The surface covered by the binder lay on the Arf-GAP domain of Saccharomyces cerevisiae Gts1 and comprised an acidic loop, a patch of aromatic and aliphatic side chains, and the domain's C-terminal stretch. All structures and outcomes were computed rather than measured, with changes in binding reflecting how a prediction model rated each interface.

Target sequence: DRELKELINSSENANKCGECGNFYPTWCSVNLGVFLCGRCASVHRKVFGSRDDDAFSNVKSLSMDRWTREDIDELVSLGGNKGNARFWNPKNVPFPFDGDDDKAIVEHYIRDKYILGKFRYDEIKPED

Starting minibinder, 63 residues: MKKKDLTKEEVKELIKTDPLQRMIYKSRFRKGRSVEEIAEKFKYLLSKETIEYIIEQQEKLEQ

Predicted starting complex, target first:
């Protein structure tokens, strides 16, 4: 609880949604290491669907879901919002602002970012 | 591009810090999903050859 509040306020997360930049996110994708506002959390849940441990995006509420030590360690190890941006969006493709009336635009962006990896430069390689 | 033989500690570090390595580990060793299922899930991000290499390296942690 307190630890989670400290994490969200840290420089890595800046108390912002890691997708759109809205302040005071109330959700988190634990395995993607990114804090989410309600709208972006809803999009993650719709696009990825699953709540399994191996889901592409495992979205939890900061207040309503149970947070384990493993959840917190995973989030810290991935580097939070900044780590998410470095890994998934090194090209700095901007969020499609003003998607309020057309959620499909946000969904397309999220699919491009994570499923298709379009914002990365190369295939992810463990070594070279 | 990918044939380096990693130490157990290097594998552990990748699973901690690389979201794809971590997701692959959970799918293969926690959920028991097949290599084919994992390859299909990540087909736009990683080649099947790369996924097989990652899983082979992760097997070191199982014994």
């Amino acid at each position: 609880d307190r630890e989670l509040k400290e994490l969200i306020n840290s420089s890595e997360n800046a108390n912002k949604c890691g997708e759109c930049g809205n302040f005071y996110p109330t959700w988190c994708s634990v395995n993607l290491g990114v804090f989410l506002c309600g709208r972006c959390a809803s999009v993650h849940r719709k696009v990825f669907g699953s709540r399994d441990d191996d889901a592409f995006s495992n979205v939890k509420s900061l207040s309503m879901d149970r947070w384990t030590r493993e959840d917190i360690d995973e989030l810290v190890s991935l580097g939070g919002n900044k780590g998410n941006a470095r890994f998934w969006n090194p090209k700095n493709v901007p969020f499609p602002f003003d998607g309020d009336d057309d959620k499909a635009i946000v969904e397309h962006y999220i699919r491009d970012k994570y499923i298709l990896g379009k914002f990365r430069y190369d295939e992810i390689k463990p070594e070279d | 591009m990918k044939k380096k033989d990693l130490t157990k500690e290097e594998v552990k570090e990748l699973i901690k810090t690389d979201p794809l390595q971590r997701m692959i580990y959970k799918s293969r060793f926690r959920k028991g999903r097949s290599v084919e299922e994992i390859a299909e899930k990540f087909k736009y991000l990683l080649s099947k050859e790369t996924i097989e290499y990652i899983i082979e390296q992760q097997e070191k942690l199982e014994q």

At the start, binder residues P19, L20 and M23 on helix 2 lay against the patch formed by target F56, L78, F87 and W88. Lysines and arginines in and just after that helix faced the target's acidic loop, D52 to D54, and its helical E70 and E74. The binder's loop after helix 3 reached target I115, L116 and I124. Each candidate applied swaps to the best binder so far, the current lead.

The first candidate was M23S/Y44L/T50R. M23 had rested on target F56 and W88, Y44 had covered target I115 and L116, and T50 on helix 4 had hydrogen-bonded to target E123. The swaps were expected to weaken binding greatly and were dropped. L44 kept the tyrosine's partners, but S23 made no lasting contact and R50 only grazed target D128. Serine was probably too short and polar to cover the aromatic patch, although its effect was not isolated.

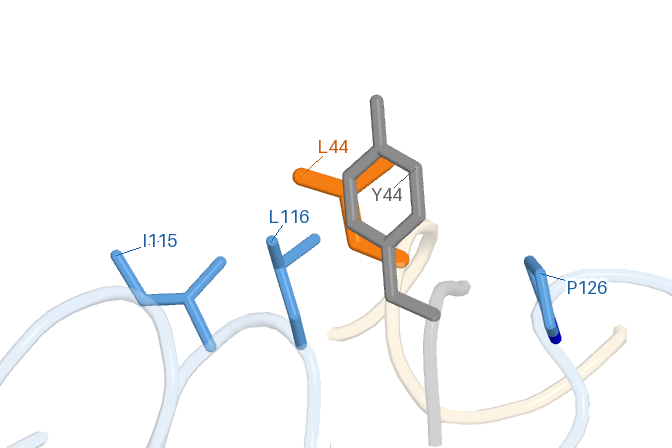
Y44L is shown with target I115, L116 and P126, with the old side chain gray, the new one orange and target residues blue. Throughout, dashed lines are the polar contacts of just the one model drawn; only those that persist from model to model count as bonds in the text.

S27R/Y44E/S47T replaced a helix 2 serine hydrogen-bonded to target D54, the tyrosine over target I115 and L116, and a loop serine that brushed target E123. Were the binder to take on these swaps, the predicted result would be weaker binding, so the current lead stood. R27 formed a salt bridge with target D54 and T47 met target P126, while E44 retained only target L116. A carboxylate against nonpolar side chains may have cost more than the new ion pair returned.

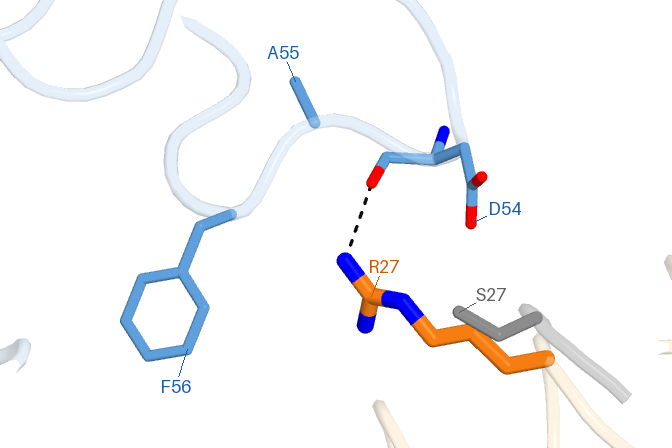
S27R is shown with target D54, A55 and F56.

K31R altered a helix 2 lysine that lay along target D52, D53 and D54. Carrying this swap, the modelled complex appeared about as stable as the current lead, which was retained. R31 formed salt bridges with all three aspartates, but binder K26 lost its own to target D53. The arginine may have largely redistributed charge pairing on this loop.

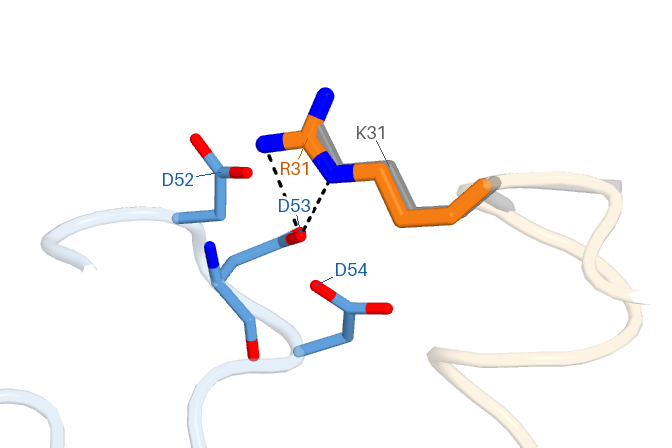
K31R is shown with target D52, D53 and D54.

The binder was next changed by M23N/L45K/L46I. M23 and loop residue L45 had both contacted target F56 and W88, and L46 had touched target I124. What followed for predicted binding was severe impairment, and the candidate was set aside. N23 hydrogen-bonded to the target backbone at D54 and A55, and K45 did so at Y114 and I115 while still touching W88. I46 had no stable partner. The polar bonds apparently could not replace hydrophobic cover of target F56.

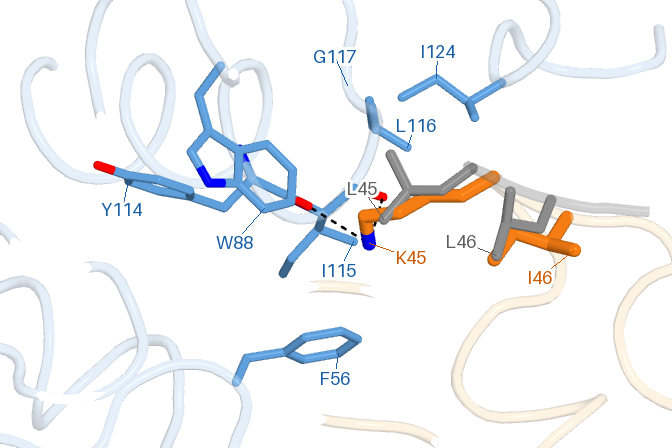
L45K and L46I are shown with target F56, W88, Y114 to G117 and I124.

R30K replaced a helix 2 arginine that formed salt bridges with target D53 and E70. In the predictions, the swap appeared neutral, and it was not adopted. K30 held no persistent contact, while binder K31 picked up target D53. The original bridges seemed dispensable, perhaps because a neighbouring charge could stand in.

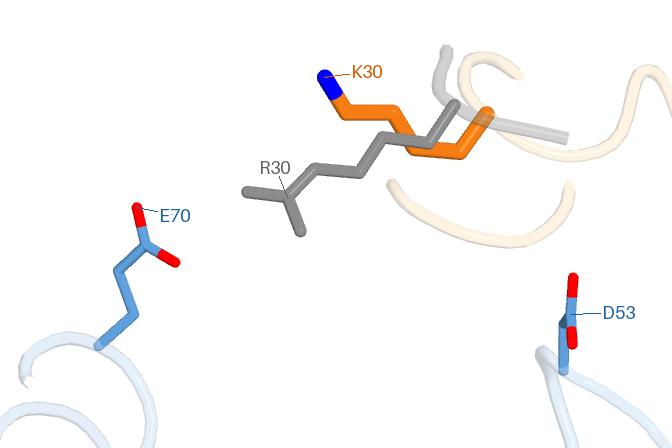
R30K is shown with target D53 and E70.

L6Y/L20I/R30K combined that swap with changes at L6, a loop residue without a target partner, and L20, which touched target F87, W88 and I124. The set was expected to leave binding about as it was, and the current lead stayed. Y6 and K30 did not engage the target, and I20 kept target F87 and W88 but not I124. Preserved aromatic packing may explain the tolerance.

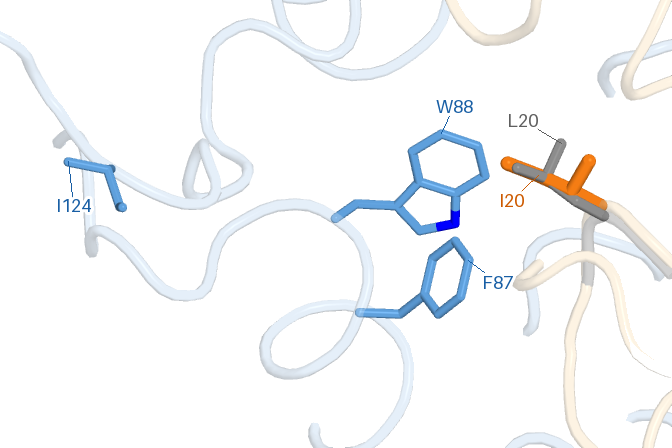
L20I is shown with target F87, W88 and I124.

In K3L/R22S/K31R, K3 on the N-terminal strand had lacked a target partner, R22 had paired with target E70 and E74, and K31 had lain on the acidic loop. Were the binder to adopt all three, the predicted result would be a slight improvement, and this candidate became the current lead. R31 again bridged the three aspartates, S22 scarcely reached target E74, and L3 made no regular contact. Since K31R alone had been neutral, the contacts did not explain the gain.

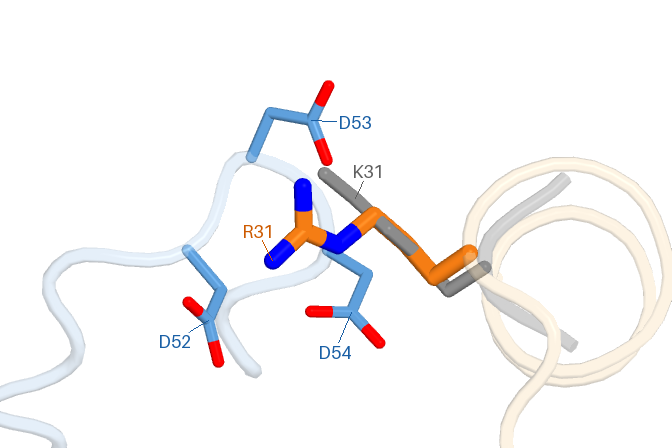
K31R is shown beside target D52, D53 and D54.

L20I was then tried alone, at a leucine that now touched only target F87 and W88. With this swap, the modelled complex appeared more stable than the current lead and replaced it. I20 kept both aromatics and added target I124, while binder L46 gained target I124 and binder L3 gained target P126. The β-branched side chain may have helped seat the target's C-terminal stretch. Any such benefit seemed to depend on context, since I20 had missed target I124 in the earlier, neutral combination.

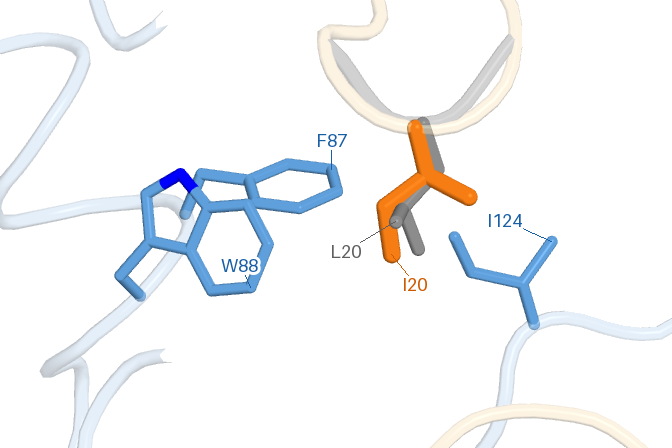
L20I is shown beside target F87, W88 and I124.

The binder was then changed by R33K/Y44G/S47T/I51V. Loop residue R33 had formed a salt bridge with target D54, Y44 had covered target I115 and L116, and S47 and I51 had no consistent target contacts. What followed for predicted binding was enhancement, and all four swaps were carried forward. K33 rested against target D54, and G44 only skimmed the tyrosine's former partners, but binder L45 gained a backbone-to-backbone hydrogen bond with target I115. Glycine's flexibility may have let the loop settle closer, though no swap could be credited individually.

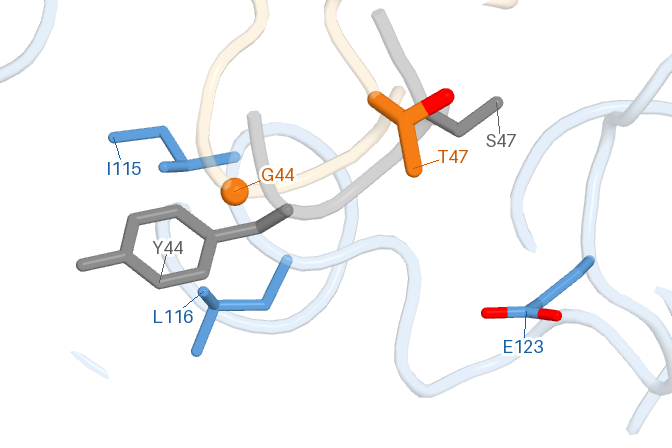
Y44G and S47T are shown with target I115, L116 and E123.

L3M/P19N/M23V altered three interface residues. L3 now lay on target I124 and K125 and shared backbone hydrogen bonds with target K125 and E127. P19 sat on target L78, F87 and W88, and M23 on target N31 and F56. In the predictions, the set appeared to compromise binding severely, and it was discarded. The binder could not be placed reliably, so its new contacts could not be interpreted. Disturbing two hydrophobic contacts on helix 2 at once was a plausible cause.

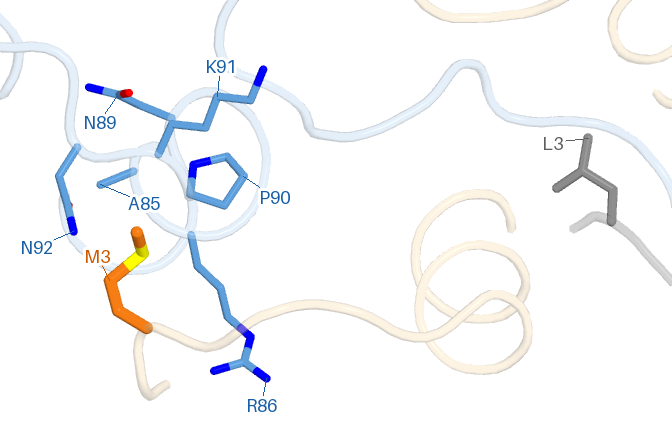
L3M is shown with the old binder overlaid on the new pose, near target A85, R86 and N89 to N92.

L3K restored the starting lysine in place of the leucine on target I124 and K125. This single swap was expected to weaken binding greatly and was not kept. K3 held neither the packing nor the backbone pairing, and binder L45 lost its bond to target I115. The leucine probably secured the binder's strand along the target's, a role that had not been evident when it was introduced.

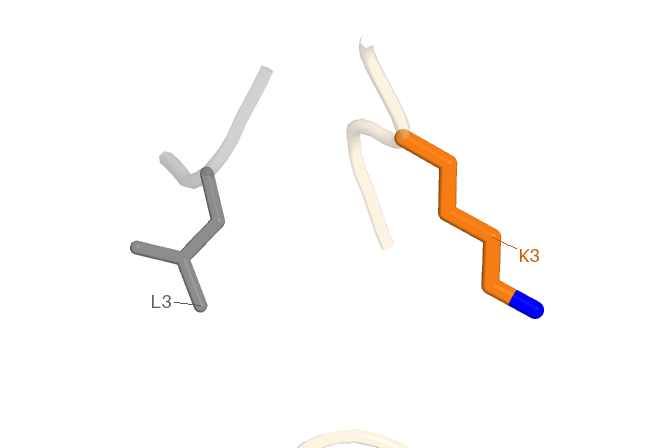
L3K is shown with the old binder overlaid on the new pose and no target residue near enough to draw.

L3Y/K16L/S27K/T50V changed the same leucine, a helix 1 lysine that grazed target S77 and L78, the serine bonded to target D54, and a threonine on target I124 and P126. Were the binder to take these on, the predicted result would be reduced binding, so the current lead remained. K27 formed a salt bridge with target D54, V50 added target K125, and L16 stayed peripheral. Y3 shifted to target P126 without the backbone pairing, suggesting that the ring fitted the strand poorly.

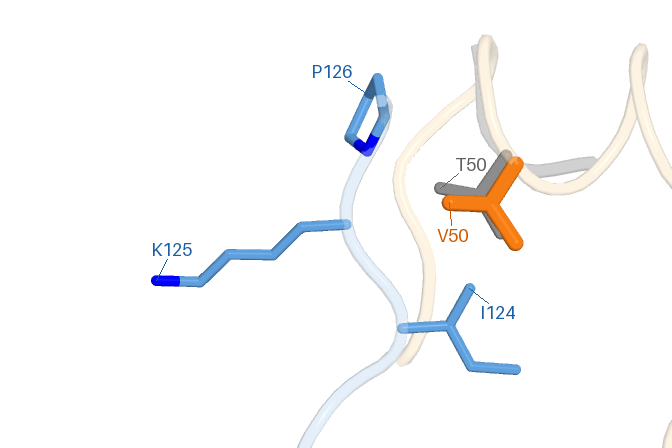
T50V is shown with target I124, K125 and P126.

In M23S/R31T/G44M/L45N, M23 had touched target N31 and F56, and R31 had bridged target D53 and D54. G44 had skimmed target I115 and L116, and L45 had engaged target W88 and I115. Carrying these swaps, the modelled complex appeared far less stable than the current lead, which was kept. M44 covered target I115 and L116 and N45 bonded to the target backbone, but S23 disengaged and T31 hardly reached target D54. Hydrophobic and ionic losses probably both contributed.

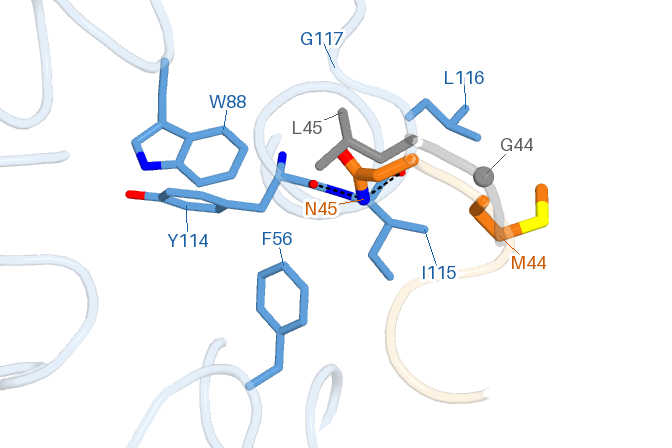
L45N and G44M are shown with target F56, W88 and Y114 to G117.

The binder was also changed by M1Y/M23T/R30G/K33Q. M1 had touched target I124 and paired with the backbone of target E123 and K125, M23 had met target N31 and F56, R30 had brushed target E70, and K33 had rested on target D54. What followed for predicted binding was impairment, and the swaps were dropped. Y1 reached target F87 but lacked the strand pairing, T23 lost target F56, G30 had no partner, and Q33 hydrogen-bonded to target D54. Either the lost pairing or the lost aromatic contact could have been responsible.

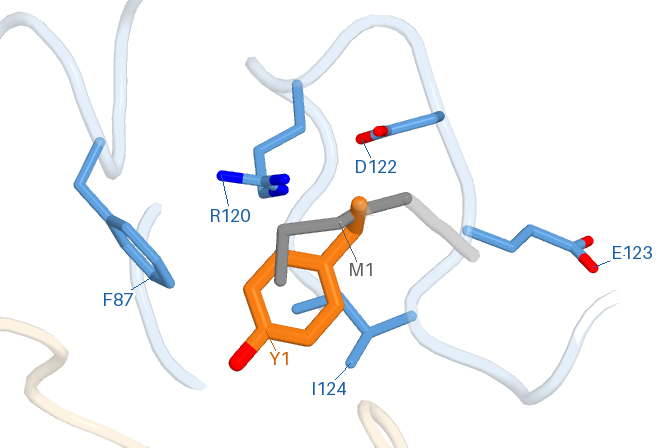
M1Y is shown with target F87, R120, D122, E123 and I124.

The best design overall was the ninth candidate, which carried K3L/L20I/R22S/K31R/R33K/Y44G/S47T/I51V. It had a confidently modelled interface and was predicted to bind far better than the start.

Final sequence: MKLKDLTKEEVKELIKTDPIQSMIYKSRFRRGKSVEEIAEKFKGLLTKETVEYIIEQQEKLEQ

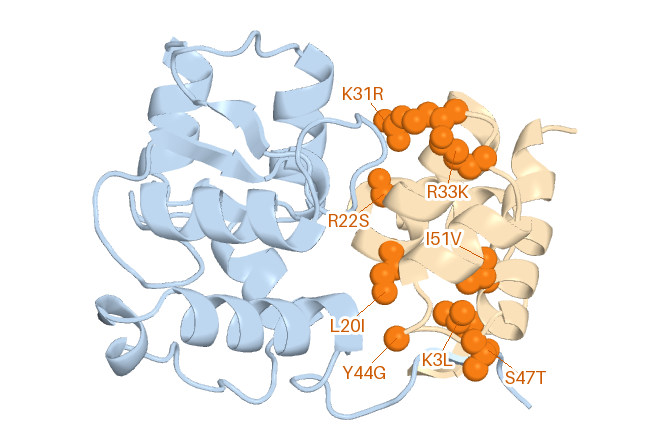
The whole final complex is shown with the target pale blue, the binder pale orange and side chains that differ from the start as orange spheres.

The predictions favored a binder that covered the target's aromatic patch with nonpolar P19, I20, M23 and L45, and that paired an N-terminal strand bearing M1 and L3 with target E123 to E127. Leucine at position 3 and isoleucine at position 20 had the support of single swaps, whereas the other preferences, including glycine at 44, were inferred from combinations. Binder S27, R31 and K41 met the acidic loop, but extra salt bridges there brought no reliable gain, and those from binder R22 and R30 seemed expendable. The changes to avoid were lysine, and possibly tyrosine, at position 3, shorter or polar side chains at 23, and polar or charged ones at 45, since every candidate containing them was predicted to bind less well.